User: The target is a DUF721 domain-containing protein: MGEYSLGDALKYFLNHSKLKGYIQALQIEDVWEQIMGKTIAKYTEKIQIQGKTLFISTSMAPLKQELLYQKENIIKRVNETLGENTINNVVIQ
The starting antibody Fv, with heavy (HC) and light (LC) chains each numbered sequentially, is: VH: QVQLQESGAELMKPGASVKLSCKTSGYFIEFYPLEWLKQRPGHGLEWVGEILPLNGETKYNEKFKGRATFTADTSSNMAYMQLSSLTTEDSAIYYCARQDTLGIPGFLYWGQGTSVTVSS VL: DIVMTQSPSSLSVSAGEKVTLSCKSSQSLFDSKNQKNFLAWYQQKPGQAPKLLIYGASTRLSGVPDRFTGSGSGTDFTLTISSVQAEDLAVYYCQNARSHPFTFGAGTKLELK

Predicted structure:
Amino acid sequence: MGEYSLGDALKYFLNHSKLKGYIQALQIEDVWEQIMGKTIAKYTEKIQIQGKTLFISTSMAPLKQELLYQKENIIKRVNETLGENTINNVVIQ
Amino acid sequence: QVQLQESGAELMKPGASVKLSCKTSGYFIEFYPLEWLKQRPGHGLEWVGEILPLNGETKYNEKFKGRATFTADTSSNMAYMQLSSLTTEDSAIYYCARQDTLGIPGFLYWGQGTSVTVSS
Amino acid sequence: DIVMTQSPSSLSVSAGEKVTLSCKSSQSLFDSKNQKNFLAWYQQKPGQAPKLLIYGASTRLSGVPDRFTGSGSGTDFTLTISSVQAEDLAVYYCQNARSHPFTFGAGTKLELK
């Protein structure tokens, strides 16, 4: 931090964190297809990360039940793909 | 927890048809292609094809097209392969198989295999 | 159809030796969208169904011993067993997992002296 001001370091950190968040949001649909396959991805109506929670929306009751069975595996695989501690919870709507 | 249980051995005559079953458990069958494979004794593996139970969509290896027919019953967690016009070259072990729940390329889950013997 | 060619067809080795199995595909198995080679390796012991060992050319499944290593890219792939154990007696298959029809090599039979 020496002659590079504290303000410069803070701006770099904030931009890097915001950029990382935007990249994760843009990539979530590709990650979802990579880990669950084309069929589940096709019938997933909405998917997004908010904080450390992955929100998954579908109107298909059988798909909701399958996603519930896979909650722990989904957390593991998303974190392996996007980085450790990206999510710690999944909500199926 | 995913399990695939196949039907018992079949003794068949040339020209007949056989229907093999694969009972699934531990997952909702709809969302995953269920694969069928053939292995002749002392030979390698051949992919026969697959069915997506959600909509009944099928894909067949051209070598079996017209003779193999796949169906599935999602309410009973059953998948079926019917193979018609049997010859002695159809004598083999037939497997049902599935990729991992997490979309891993390759077949992670296998049935125990059904032996089909075709002889006069 | 993607032709999968394995060599050697059989291999006889002593326990503890390093073995290298070759698998070649007639077309690239590299998928640019996923940046991965869709190549799988299976072990089949007598009287059993095949068991998936490695997917993505180099990723070991959980529970597969560290002595099994997959490597290679594009059309040339290798399965290495760093120190063969008695329990490794099996036929090993490679598989095109990229596109239909899924195709398999003819297998390499590993025997212990």

Model: Every structure and outcome here is a computed prediction, with no lab measurement behind it.

User: True or false: LC N34Y weakens predicted binding.

Model: False; it barely shifts. LC Asn34 only grazes target Gln34, whereas tyrosine rests against it and hydrogen-bonds to target Glu33. These contacts bring no evident gain, so the start remains the running best.

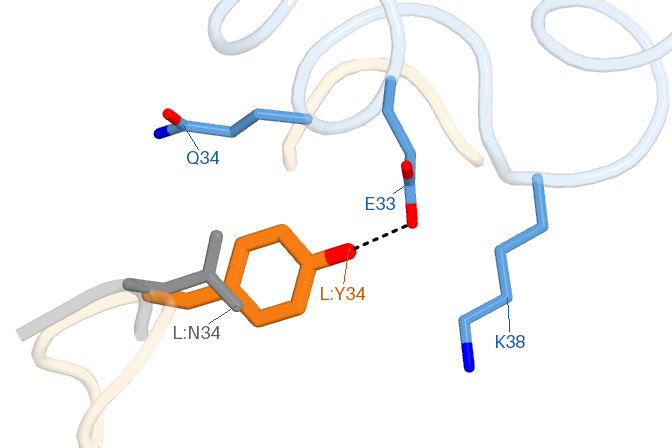
LC N34Y beside target Glu33, Gln34 and Lys38, with the old side chain gray, the new orange and the target blue. Only one of the repeated predictions is pictured each time, with dashes for its possible hydrogen bonds; the description keeps to bonds found in a majority of the models.

User: Does HC F31L with HC L102S hurt binding?

Model: Yes, predicted binding falls sharply. HC Phe31 lies against a largely nonpolar patch of target Thr39, Ile40, Met60, Pro62 and Leu63, while HC Leu102 meets target Ile35, Met36, Asn73 and Arg77. Shrinking both may remove too much packing, but the variant has no reliable pose to confirm that.

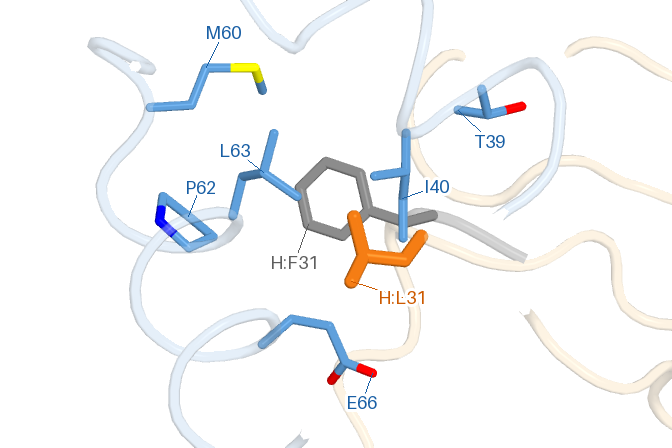
HC F31L overlaid on the earlier pose, near target Ile40, Met60 and Leu63.

User: Does HC L54F with HC L102N strengthen binding?

Model: No, modelled binding gets much weaker. HC Leu54 leans on target Tyr43, where a rigid phenyl ring may fit poorly, and asparagine replaces the nonpolar surface of HC Leu102 with an amide. The pose is uncertain, and either could be responsible.

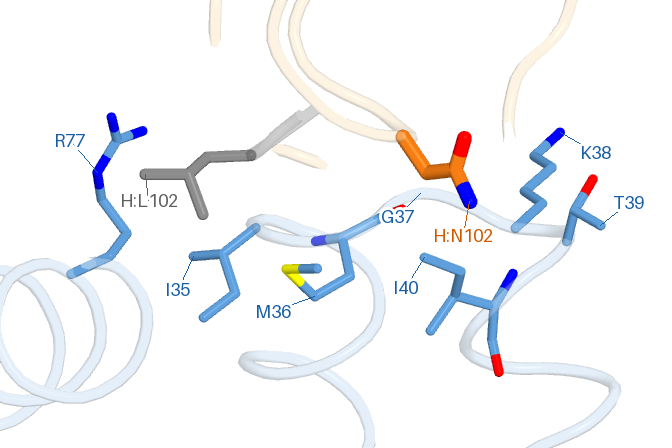
HC L102N overlaid on the earlier pose, near target Ile35, Met36 and Arg77.

User: Suppose someone swapped in HC L52F and HC L54E. Would that be an upgrade?

Model: No, a predicted downgrade. These CDR-H2 leucines cover target Thr39 and Tyr43, respectively. No dependable pose emerges, but added bulk at the first or charge at the second could disturb that packing.

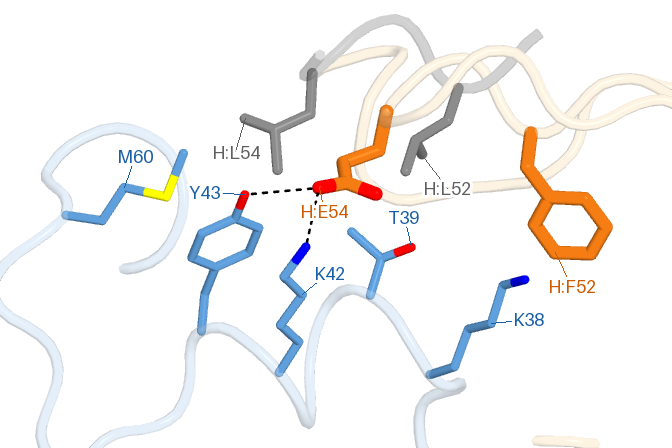
HC L52F and HC L54E near target Thr39, Lys42 and Tyr43.

User: If HC F31H and HC L102Y were made, would binding suffer?

Model: Yes, it is expected to suffer badly. Histidine puts a smaller, polar ring on the patch HC Phe31 covers, and tyrosine needs more room than leucine near target Met36. Both explanations are tentative, since the binder cannot be placed reliably.

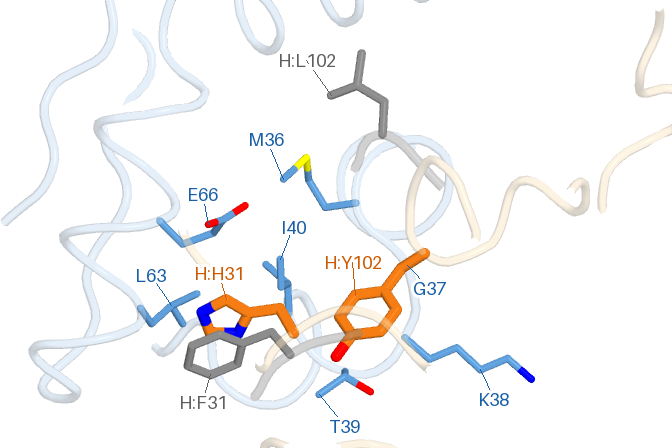
HC F31H and HC L102Y overlaid on the earlier pose, near target Met36, Ile40 and Leu63.

User: Predict how HC G26Y with HC Y32H shifts affinity.

Model: Downward; predicted affinity drops. HC Gly26 just brushes target Tyr69, while HC Tyr32 contacts target Ile40 and hydrogen-bonds to Glu66. Histidine may not reach as far, and losing glycine may strain CDR-H1, though the new pose is too uncertain to tell.

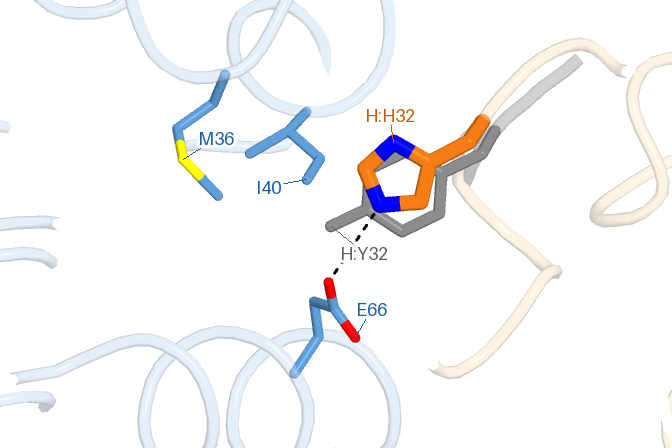
HC Y32H near target Met36, Ile40 and Glu66.

User: True or false: HC T101S with HC L102N weakens binding.

Model: True, predicted binding is far weaker, with no trustworthy pose. HC Thr101 touches target Gln70, and serine lacks its methyl group. Both variants containing HC L102N fare badly, which casts suspicion on asparagine without isolating it.

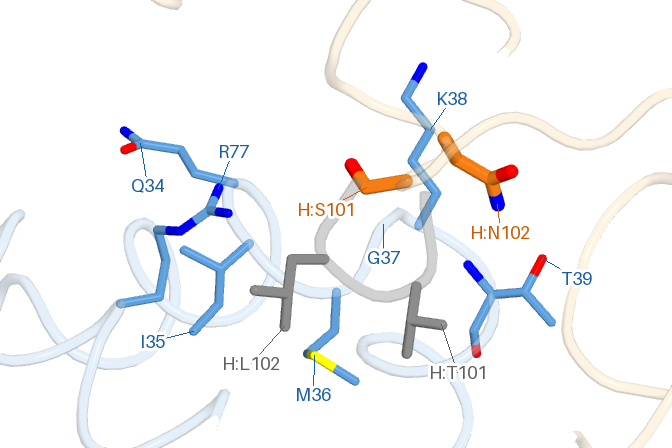
HC T101S and HC L102N overlaid on the earlier pose, near target Ile35, Met36 and Arg77.

User: Does HC L102P hurt binding?

Model: No, computed binding is essentially unchanged. Of leucine's contacts, proline keeps only target Met36, and HC Tyr32 loses target Ile40. Neighbors appear to compensate: HC Asp100 hydrogen-bonds to target Asn73, while HC Thr101 meets target Met36 and bonds to the Ile35 backbone. Leucine is therefore replaceable, but the start stays the running best.

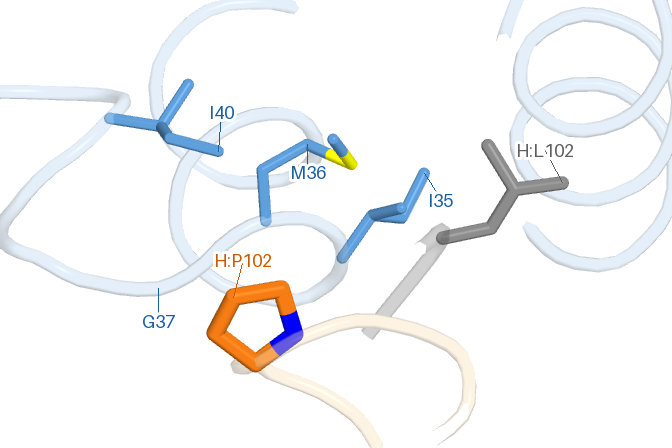
HC L102P near target Ile35 and Met36, with the old binder overlaid on the new pose.

User: Does HC L102Q with HC G103R strengthen binding?

Model: No, modelled binding gets weaker. HC Gly103 makes a backbone-to-backbone hydrogen bond with target Ile35. Arginine could crowd that close approach, or glutamine could suit the neighboring site poorly; no clear pose settles which.

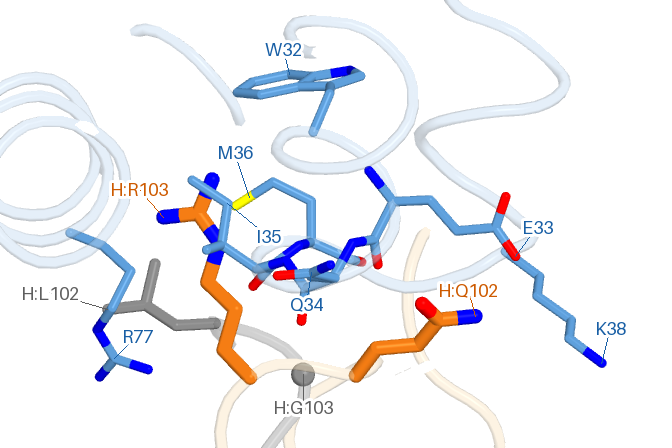
HC L102Q and HC G103R overlaid on the earlier pose, near target Ile35, Met36 and Arg77.

User: Would swapping in HC F31Y and HC I104L be an upgrade?

Model: No, a large predicted downgrade, and the pose becomes unreliable. HC Ile104 hardly reaches target Arg77, so its contacts explain little. Tyrosine may bury a hydroxyl in the patch around target Leu63, although an effect of leucine on CDR-H3 shape is also possible.

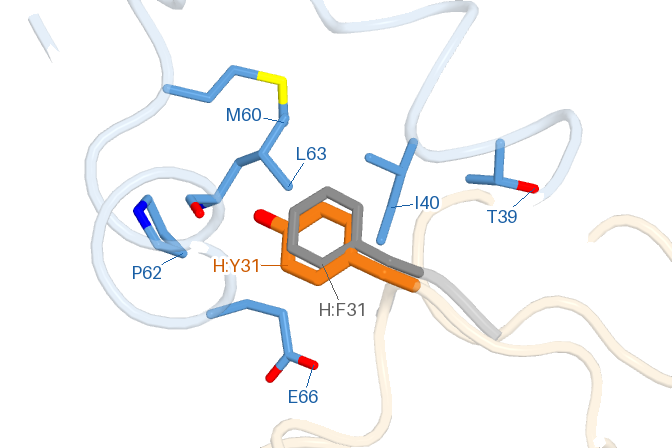
HC F31Y near target Ile40, Met60, Pro62 and Leu63.

User: Would binding suffer with HC F31W and HC Y32R?

Model: No, it is predicted to hold steady. Tryptophan keeps phenylalanine's contacts and adds target Tyr43 and Glu66. Arginine gives up tyrosine's hold on target Ile40 and Glu66, bonding instead to the Met36 backbone. Elsewhere, HC Gly26 gains a hydrogen bond to target Gln70 and HC Gly103 loses its bond to target Ile35. Gains and losses may cancel, and neither mutation is kept.

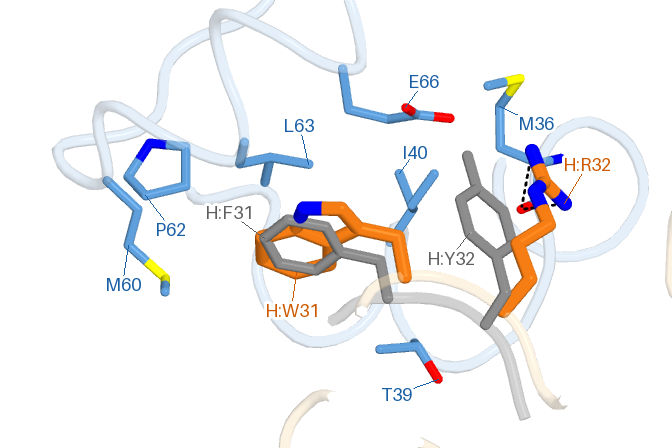
HC F31W and HC Y32R near target Met36, Ile40, Met60 and Glu66.

User: Which way does HC L54A with HC L102V shift affinity?

Model: Steeply downward, in the prediction. Alanine probably falls short of target Tyr43, and valine shortens HC Leu102 while branching beside the backbone. Both stay nonpolar, so size or shape may matter, but there is no convincing pose to inspect.

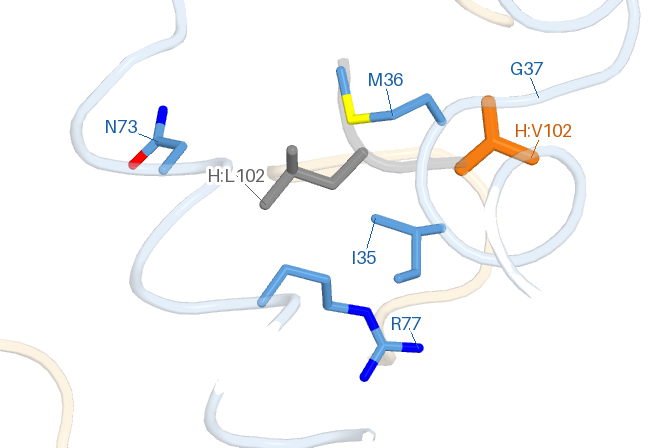
HC L102V near target Ile35, Met36 and Arg77.

User: True or false: HC F28Y with HC L102D weakens binding.

Model: False, predicted binding gets stronger, making this the running best. HC Tyr28 keeps phenylalanine's packing against target Gln65, Glu66 and Tyr69, and its backbone bond to Glu66. HC Asp102 leaves leucine's site for target Gly37 and Lys38, hydrogen-bonding to the Lys38 and Thr39 backbones and the Thr39 side chain. HC Thr101 picks up target Met36, while HC Gly103 loses its backbone bond.

Target Lys38 begins a helix, where free backbone NH groups welcome a carboxylate. Such capping could explain the gain, and neutral serine or asparagine would do it less well, but neither mutation is tested alone.

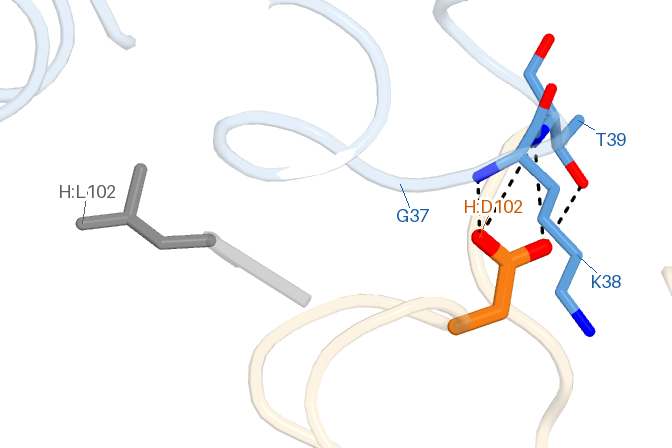
HC L102D beside target Gly37, Lys38 and Thr39, with the old binder overlaid on the new pose.

User: On that new running best, does HC L54I hurt binding?

Model: No, it helps predicted binding and is carried forward. Isoleucine retains leucine's contact with target Tyr43 and adds Met60, while HC Tyr28 now reaches target Pro62. Leucine and isoleucine are equal in size, so the different branching probably fits this surface better.

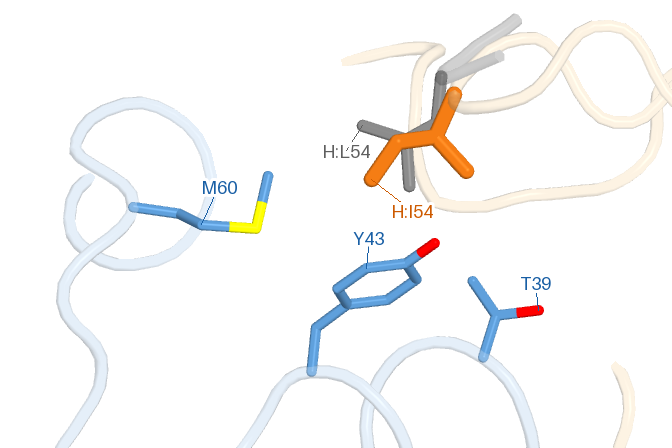
HC L54I near target Thr39, Tyr43 and Met60.

User: Does adding HC I104R and LC N34Y strengthen binding?

Model: Yes, modelled binding strengthens, and both join the running best. HC Ile104 only skims target Gln34, Ile35 and Arg77, whereas arginine lies against Arg77. Their charges repel, though arginines can stack their flat ends. LC Tyr34 again contacts target Gln34 and bonds to Glu33. Its earlier neutral result hints that arginine contributes, but that was in a different background, so the credit stays with the pair.

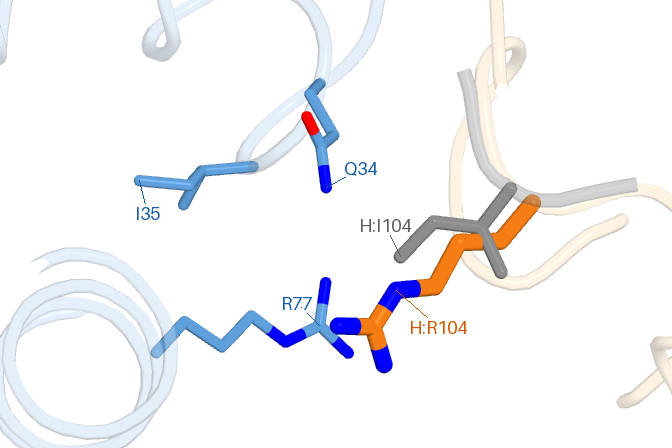
HC I104R near target Gln34, Ile35 and Arg77.

User: Which design is best overall?

Model: The one carrying HC F28Y, L54I, L102D and I104R with LC N34Y. It has a confidently modelled interface and is predicted to bind far better than the start.
Its sequence is: VH: QVQLQESGAELMKPGASVKLSCKTSGYYIEFYPLEWLKQRPGHGLEWVGEILPINGETKYNEKFKGRATFTADTSSNMAYMQLSSLTTEDSAIYYCARQDTDGRPGFLYWGQGTSVTVSS VL: DIVMTQSPSSLSVSAGEKVTLSCKSSQSLFDSKYQKNFLAWYQQKPGQAPKLLIYGASTRLSGVPDRFTGSGSGTDFTLTISSVQAEDLAVYYCQNARSHPFTFGAGTKLELK

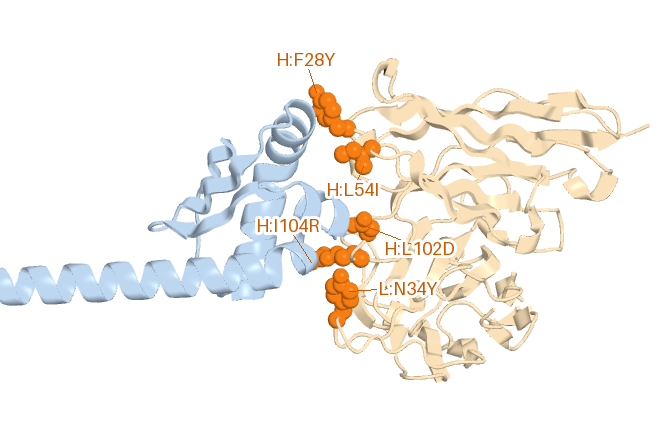
The final complex, with the target pale blue, the binder pale orange and mutated side chains as orange spheres.

User: What does this target want from a binder?

Model: The predictions favor an aromatic CDR-H1: HC Tyr28 along target Gln65, Glu66 and Tyr69, HC Phe31 on the Ile40, Met60 and Leu63 patch, and HC Tyr32 bonding to target Glu66 and Gln70. They favor medium aliphatic side chains in CDR-H2, with HC Leu52 on target Thr39 and HC Ile54 spanning target Tyr43 and Met60.

The preferred remainder is more polar. HC Asp102 caps the target helix at Lys38 and Thr39, HC Thr101 touches target Met36, and HC Asp100 forms a salt bridge with target Arg77, perhaps offsetting the charge of HC Arg104. LC Lys33 and LC Tyr34 engage target Glu33.

The predictions discourage smaller or more polar residues at HC 31, alanine, phenylalanine or glutamate at HC 54, and neutral polar residues or valine at HC 102. All of those come from paired mutations, so they are cautions rather than firm rules.